Student: The target is FMN reductase (NADPH) from Salinisphaera: MLNIVLIAGSPGIPSRVATAADHVAWRLQEQGATTATFDVNAFDPAALLYADTESPAIRQYLARVAEADAIVIATPVYQSSFSGVLKLLLDPIPQNGLRNKIALPIASGGSPNHLLVLDYALTPVLSALGADSILNGVYVTSSELSRTETGYRIGEAIRARLDDAATELHTRLVGVANAATPASTYRGARDAATLIRRAAG

The starting minibinder is: MSEELRKAIIEFLKKYNGKPFGMTELMRLKRELKKKFGKNALVIQMPSVEKPGYSVLLAQDLETGEPFVSVSGEEDIKKALEILYR

Here is the predicted structure of the unmutated complex.
Amino acid sequence: MLNIVLIAGSPGIPSRVATAADHVAWRLQEQGATTATFDVNAFDPAALLYADTESPAIRQYLARVAEADAIVIATPVYQSSFSGVLKLLLDPIPQNGLRNKIALPIASGGSPNHLLVLDYALTPVLSALGADSILNGVYVTSSELSRTETGYRIGEAIRARLDDAATELHTRLVGVANAATPASTYRGARDAATLIRRAAG
Amino acid sequence: MSEELRKAIIEFLKKYNGKPFGMTELMRLKRELKKKFGKNALVIQMPSVEKPGYSVLLAQDLETGEPFVSVSGEEDIKKALEILYR
């Protein structure tokens, strides 16, 4: 079973970049992957800010990162870079902590001029953490998402790019491609008790 | 405490029955669990073995490692435990 960790560097709710990352996560789950999600809401802010190595939450987060086959890293573009919130989540990861993992960066910004944040700001940090398989990533503009009552919805063009990124990530994780047909799109049902329906993209 | 926590998660999830559920909703859940119970929570989603086309949501207390999700059946429970304790 493939284990995917998603790290969202968004401080706010709702989050554009989290919405983009959800689409990737949904596609990977359709292929049988397990996803674990992390953002600052999982932690005591003081533990992150002061690098509290005794924090059980930080230790368990690092254990999940260590066990992951891939890391999906999602960030808004702030000040022409990735967010400080994302940096707080990356800083506890030890030297070489992303070795042998495939990294998929996703960035969201308001200006097309910032599309290179992935290459010039984020990728070097991931490389310094030992990631030697860093996919090209996806840059999402604010106009490619529309606000809904509870969050955001991705547009058709960005959906296609996120689908391609999820497919590339899955193919790389499986290694030599398995001849088996990938699992079909999930079907909904109305039994609510302990299950949560995922919408098809 | 544990039963109150489980009930709160179930009540939260009922708001999204038949609706898309992603990271934004999980961020809201994590904030609520922290506010009401002082819990830092990890949330894991995996495909249901017992109900194709559905995902099972597993919530774990990041401080203790204890699970507090309700799962739909025996095979889903076995799979969730494998994820928690590997």

Tutor: Every structure and binding outcome here is predicted, and none is measured.

Student: Binder Phe21 and Arg31 have no reliable contacts, since the starting pose is uncertain. Should I expect F21K with R31Y to leave binding intact, or change it?

Tutor: Change it, much for the better, by prediction. Tyr31, on helix 2, lies against target Ile13 and hydrogen-bonds to target Asp39 and Asn41, while loop residue Lys21 grazes target Trp26 and Gln29. Tyrosine's ring and hydroxyl seem suited to that mixed patch, though neither change is isolated. This mutant becomes the parent.

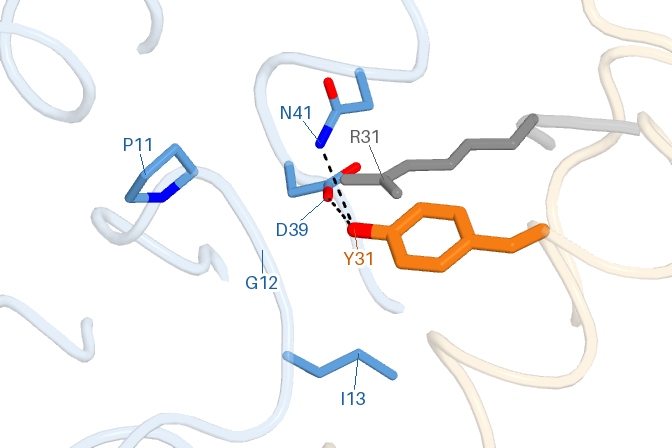
R31Y near target Ile13, Asp39 and Asn41, with the old side chain gray, the new orange and target residues blue. These views use one predicted model apiece and draw its polar contacts as dashes; the discussion ignores those that don't recur across predictions.

Student: Met23, on helix 2, nestles among target Leu6, Ala8, Ala18 and Ala21, and Gln45, on strand 1, hydrogen-bonds to target Gln29. How's binding affected by M23F with Q45R?

Tutor: Very negatively, in the model. No dependable pose remains, and either bulkier side chain could be responsible.

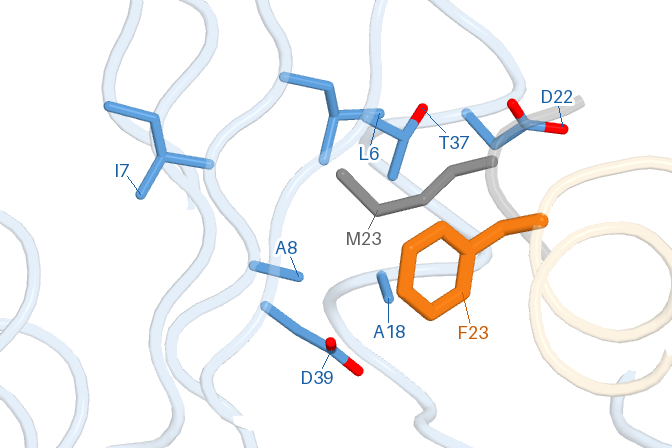
M23F near target Leu6, Ala8, Ala18 and Thr37.

Student: Binder Gln45 also pairs backbones with target Thr35, and Tyr85, on helix 3, touches target Leu195. Does Q45D with Y85D strengthen binding?

Tutor: No, predicted binding gets far weaker, with no clear docking. Aspartate generally suits strands and greasy contacts poorly, so both changes are suspects.

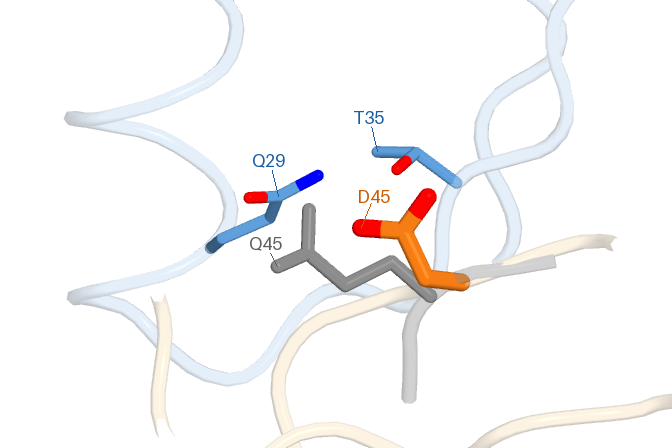
Q45D overlaid on the parent's pose, near target Gln29 and Thr35.

Student: Consider T24S, on helix 2, where threonine hydrogen-bonds to target Asp22. Does it raise, lower, or preserve binding?

Tutor: Lowers it, by prediction. Serine keeps that bonding, while binder Tyr31 loses its hydrogen bond to target Asp39. The local contacts don't explain why.

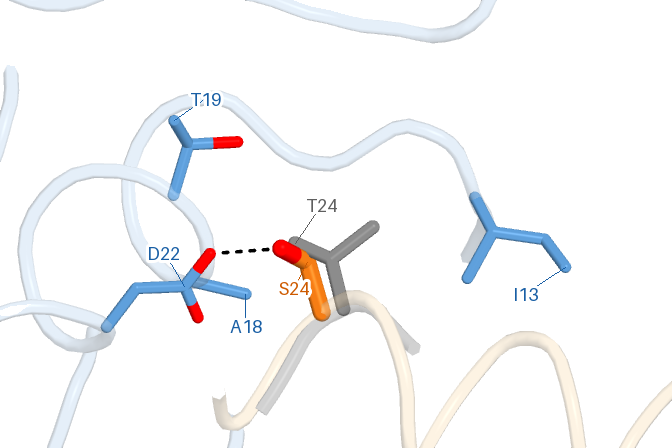
T24S near target Ala18, Thr19 and Asp22.

Student: Leu42, on strand 1, rests against target Ala36, Phe38 and Arg64; Glu82, on helix 3, has no lasting contact. Compared with the parent, does L42R with E82M improve binding?

Tutor: No, predicted binding declines sharply, and the placement becomes uncertain. Arginine may be repelled by target Arg64, though E82M could contribute.

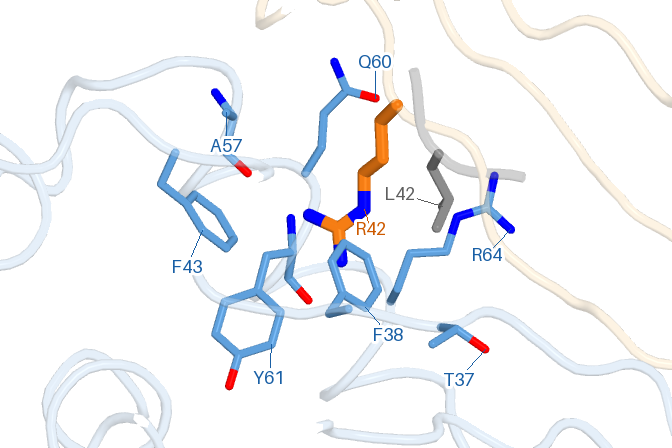
L42R overlaid on the parent's pose, near target Phe38 and Arg64.

Student: Binder loop residue Thr64 brushes target Gln60, and Glu66, on strand 3, forms a salt bridge with target Arg198. Should I expect T64H with E66Y to leave binding intact?

Tutor: Expect it to get much worse, with no trustworthy pose. Losing the charge pair is one plausible cause, but the histidine may matter too.

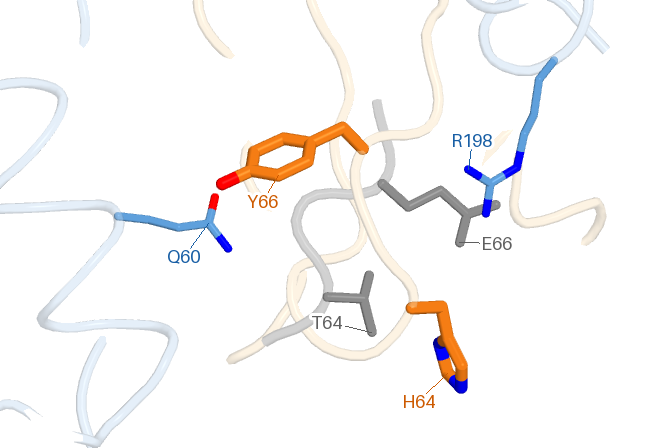
E66Y and T64H overlaid on the parent's pose, with target Gln60 and Arg198.

Student: Pro47, on strand 1, sits against target Gly32, Ala33 and Thr34; Phe68, on strand 3, skims target Ala199. How's binding affected by P47W with F68V?

Tutor: Very negatively, by prediction. The binder has no convincing placement. Tryptophan may not fit proline's small space, or losing phenylalanine may loosen the binder's fold.

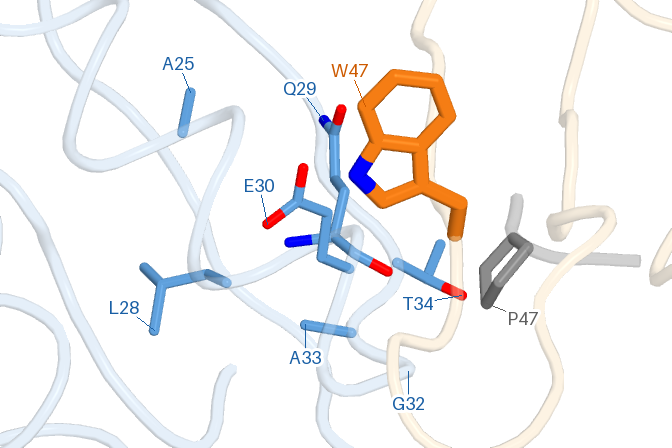
P47W overlaid on the parent's pose, near target Gly32, Ala33 and Thr34.

Student: In the binder's loops, Glu63 grazes target Pro56, Ala57 and Gln60, and Val69 pairs backbones with target Ala199. Does E63F with V69W strengthen binding?

Tutor: No, modelled binding gets much weaker, and the pose is unresolved. Either large ring might distort its loop.

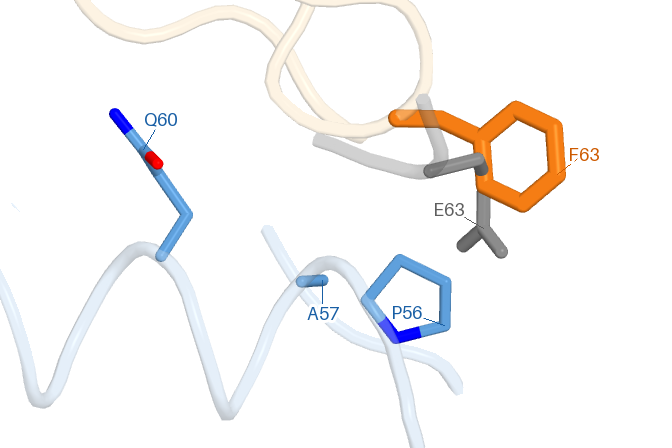
E63F near target Pro56, Ala57 and Gln60.

Student: Consider V71S, at a binder loop position without persistent target contact. Does it raise, lower, or preserve binding?

Tutor: Lowers it, in the model. Serine makes no lasting contact either, but binder Pro47 slips off target Ala33 and binder Val69 off target Ala199, suggesting an indirect effect.

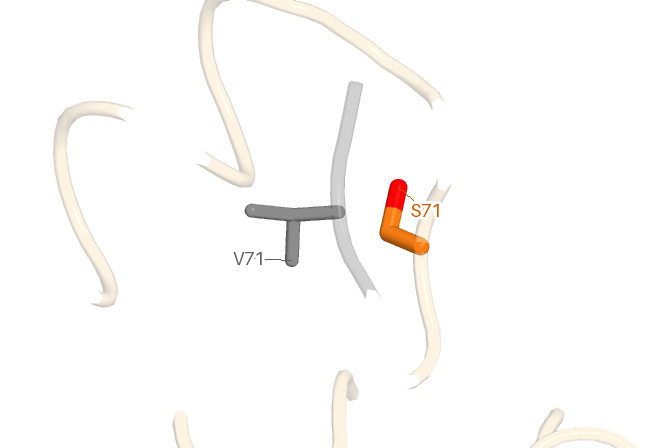
V71S, with no target residue close enough to draw.

Student: On helix 2, Thr24 bonds to target Asp22, while Leu29 has no regular target partner. Compared with the parent, does T24S with L29I improve binding?

Tutor: Yes, predicted binding improves greatly. Ser24 keeps its bonds and touches target Ala18; binder Met23 reaches target Ile7, and binder Tyr31 bonds to target Gly12's backbone. Since T24S alone hurts, L29I appears to make the difference, by itself or together with serine. Ile29 stays off the target, so it may adjust how the helix sits. Both changes carry forward.

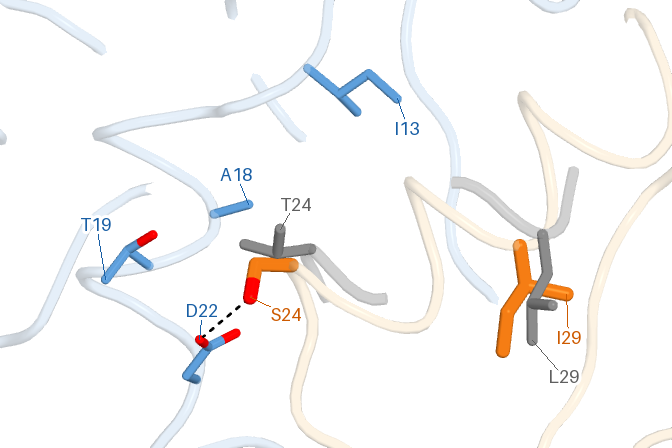
T24S and L29I, with target Ile13, Ala18 and Asp22.

Student: Binder loop residue Asn40 hydrogen-bonds to target Ala42's backbone; Pro67, on strand 3, lacks a stable contact. Should I expect N40W with P67D to leave binding intact, or change it?

Tutor: Change it, much for the worse, by prediction. Trp40 touches target Ala42 without the bond, Asp67 finds no partner, and binder Tyr31 loses target Gly12. The missing bond or proline's lost rigidity may be responsible.

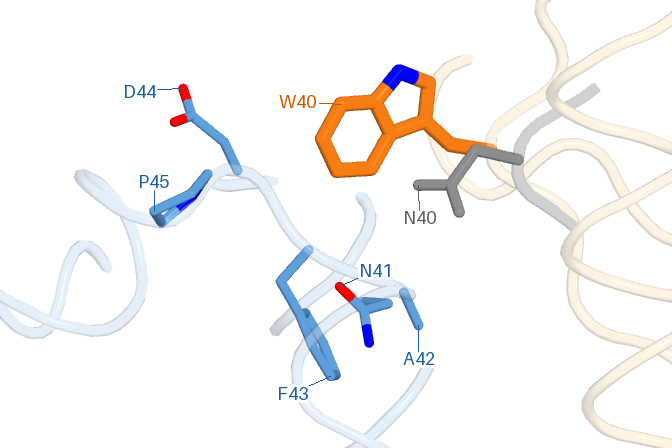
N40W near target Asn41, Ala42 and Phe43.

Student: Lys30, on helix 2, forms a salt bridge with target Asp39. How's binding affected by K30Q?

Tutor: Positively, in the model. Gln30 hydrogen-bonds to target Thr37's backbone. Binder Lys34 and Gln45 gain bonds to target Asn41 and Thr35 respectively, though binder Tyr31 loses its bond to target Gly12. A neutral amide seems to fit here better than lysine. This is the new parent.

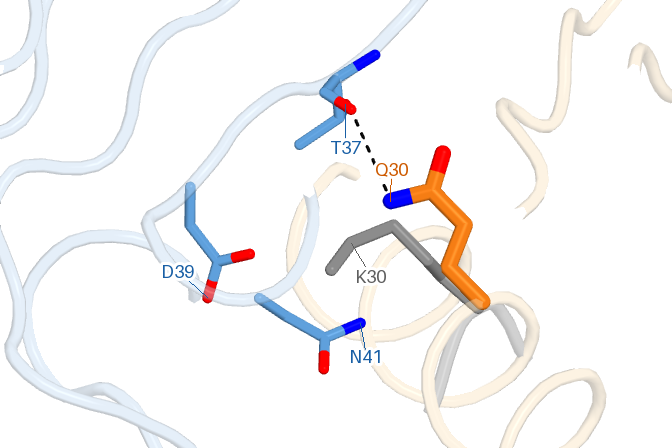
K30Q near target Thr37, Asp39 and Asn41.

Student: Binder Met23 now contacts target Leu6, Ile7, Ala8, Ala18, Ala21 and Thr37. Does M23F alone strengthen binding?

Tutor: No, predicted binding stays about the same, so methionine remains. The ring keeps target Leu6 and Ala21 and trades the others for Ala25, Thr35 and Ala36. This patch apparently accepts either hydrophobic shape, which casts suspicion on Q45R earlier, although the parent differs.

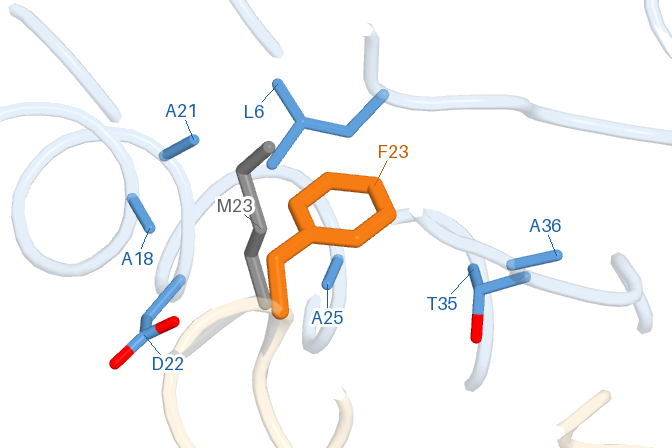
M23F near target Leu6, Ala21, Ala25 and Thr35.

Student: Consider L42D, replacing the leucine against target Ala36, Phe38 and Arg64. Does it raise, lower, or preserve binding?

Tutor: Lowers it, by prediction. Asp42 gains a salt bridge with target Arg64 and a hydrogen bond to target Gln60, but leaves target Ala36. Those bonds probably don't repay burying a charge and giving up leucine's hydrophobic surface.

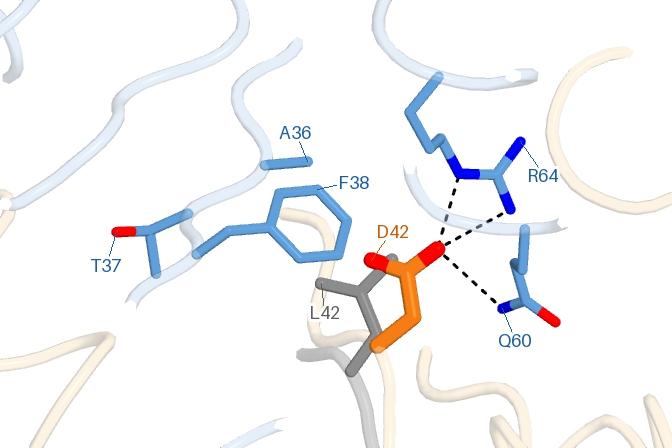
L42D near target Phe38, Gln60 and Arg64.

Student: Leu26, on helix 2, brushes target Thr35 and Thr37; Ile44, on strand 1, grazes target Thr35, Ala36 and Arg64. Compared with the parent, does L26R with I44V improve binding?

Tutor: No, computed binding declines. Arg26 forms salt bridges with target Asp22 and Asp39, and Val44 makes only light contact. The pose shifts, and binder Met23 loses target Leu6 and Ile7, which may outweigh the new charge pairs.

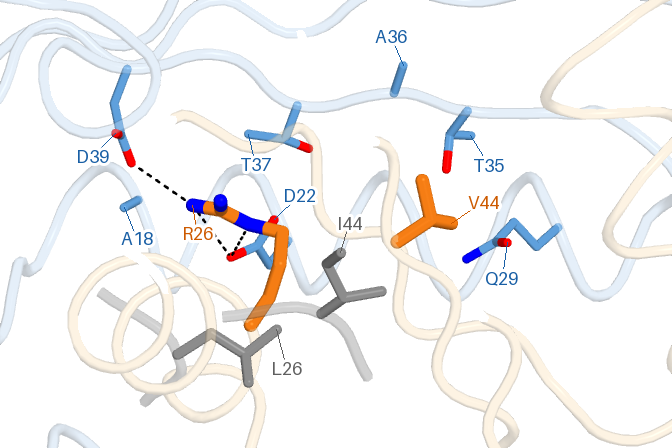
L26R and I44V, with target Asp22, Thr35 and Asp39.

Student: Lys34, on helix 2, hydrogen-bonds to target Asn41, and the backbone of Asp61, on strand 2, bonds to target Gln60. Should I expect K34A with D61E to leave binding intact?

Tutor: Expect it to worsen. Glu61 keeps the backbone bond, but Ala34 loses target Asn41, and binder Leu62 loses its backbone pairing with target Ala57. Removing lysine's bonds is a plausible cause, though D61E isn't cleared.

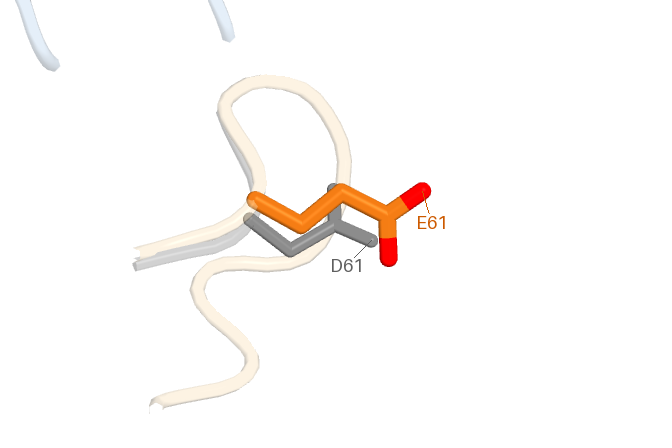
D61E, with no target residue close enough to draw.

Student: The binder's Gln60, on strand 2, touches target Gln60 and hydrogen-bonds to target Arg64. Binder loop residue Leu62 lies against target Ala42, Ala57 and Gln60. How's binding affected by Q60Y with L62F?

Tutor: Very negatively, by prediction. Tyr60 loses the bond to target Arg64, while Phe62 reaches target Phe38 but loses backbone pairing with target Ala57. The rings may crowd out those hydrogen bonds.

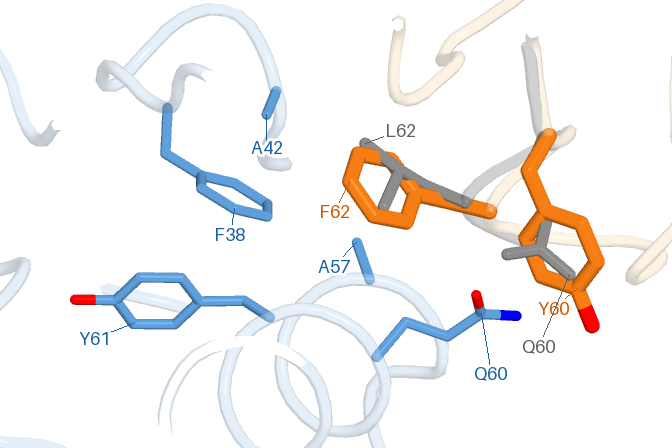
L62F and Q60Y near target Phe38, Ala57 and Gln60, with the parent overlaid on the mutant's pose.

Student: Which design comes out best overall?

Tutor: The one carrying F21K, T24S, L29I, K30Q and R31Y, with a confidently modelled interface and far better predicted binding than the start: MSEELRKAIIEFLKKYNGKPKGMSELMRIQYELKKKFGKNALVIQMPSVEKPGYSVLLAQDLETGEPFVSVSGEEDIKKALEILYR

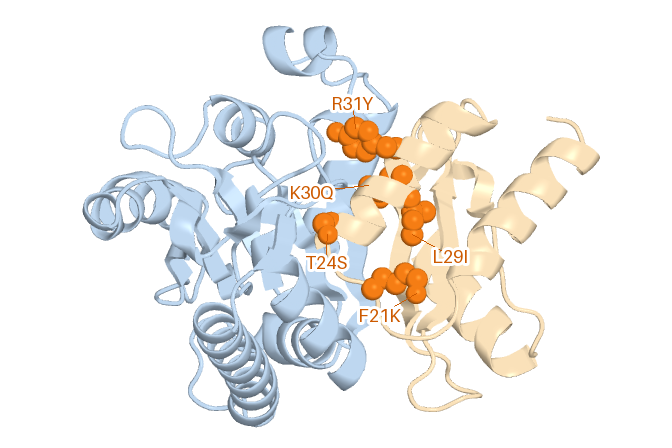
The final complex, with the target pale blue, the binder pale orange and side chains that differ from the start as orange spheres.

Student: What does this target want from a binder?

Tutor: Along helix 2, the predictions favor methionine or phenylalanine at 23 against target Leu6 and Ala21, a hydroxyl at 24 for target Asp22, glutamine at 30 for target Thr37's backbone, tyrosine at 31 by target Ile13 and Asp39, and probably lysine at 34 for target Asn41. Serine at 24 is favored only alongside binder Ile29.

Elsewhere, they favor leucine at 42 against target Phe38. They also support keeping binder Gln45 paired with target Thr35, along with binder Asn40, Pro47, Gln60 and Leu62, though that evidence comes from double changes. They disfavor charge at 42 and probably 45, serine at 71, large rings at 40, 47, 60 and 62 in the pairs tried, and salt bridges gained at the expense of hydrophobic contact.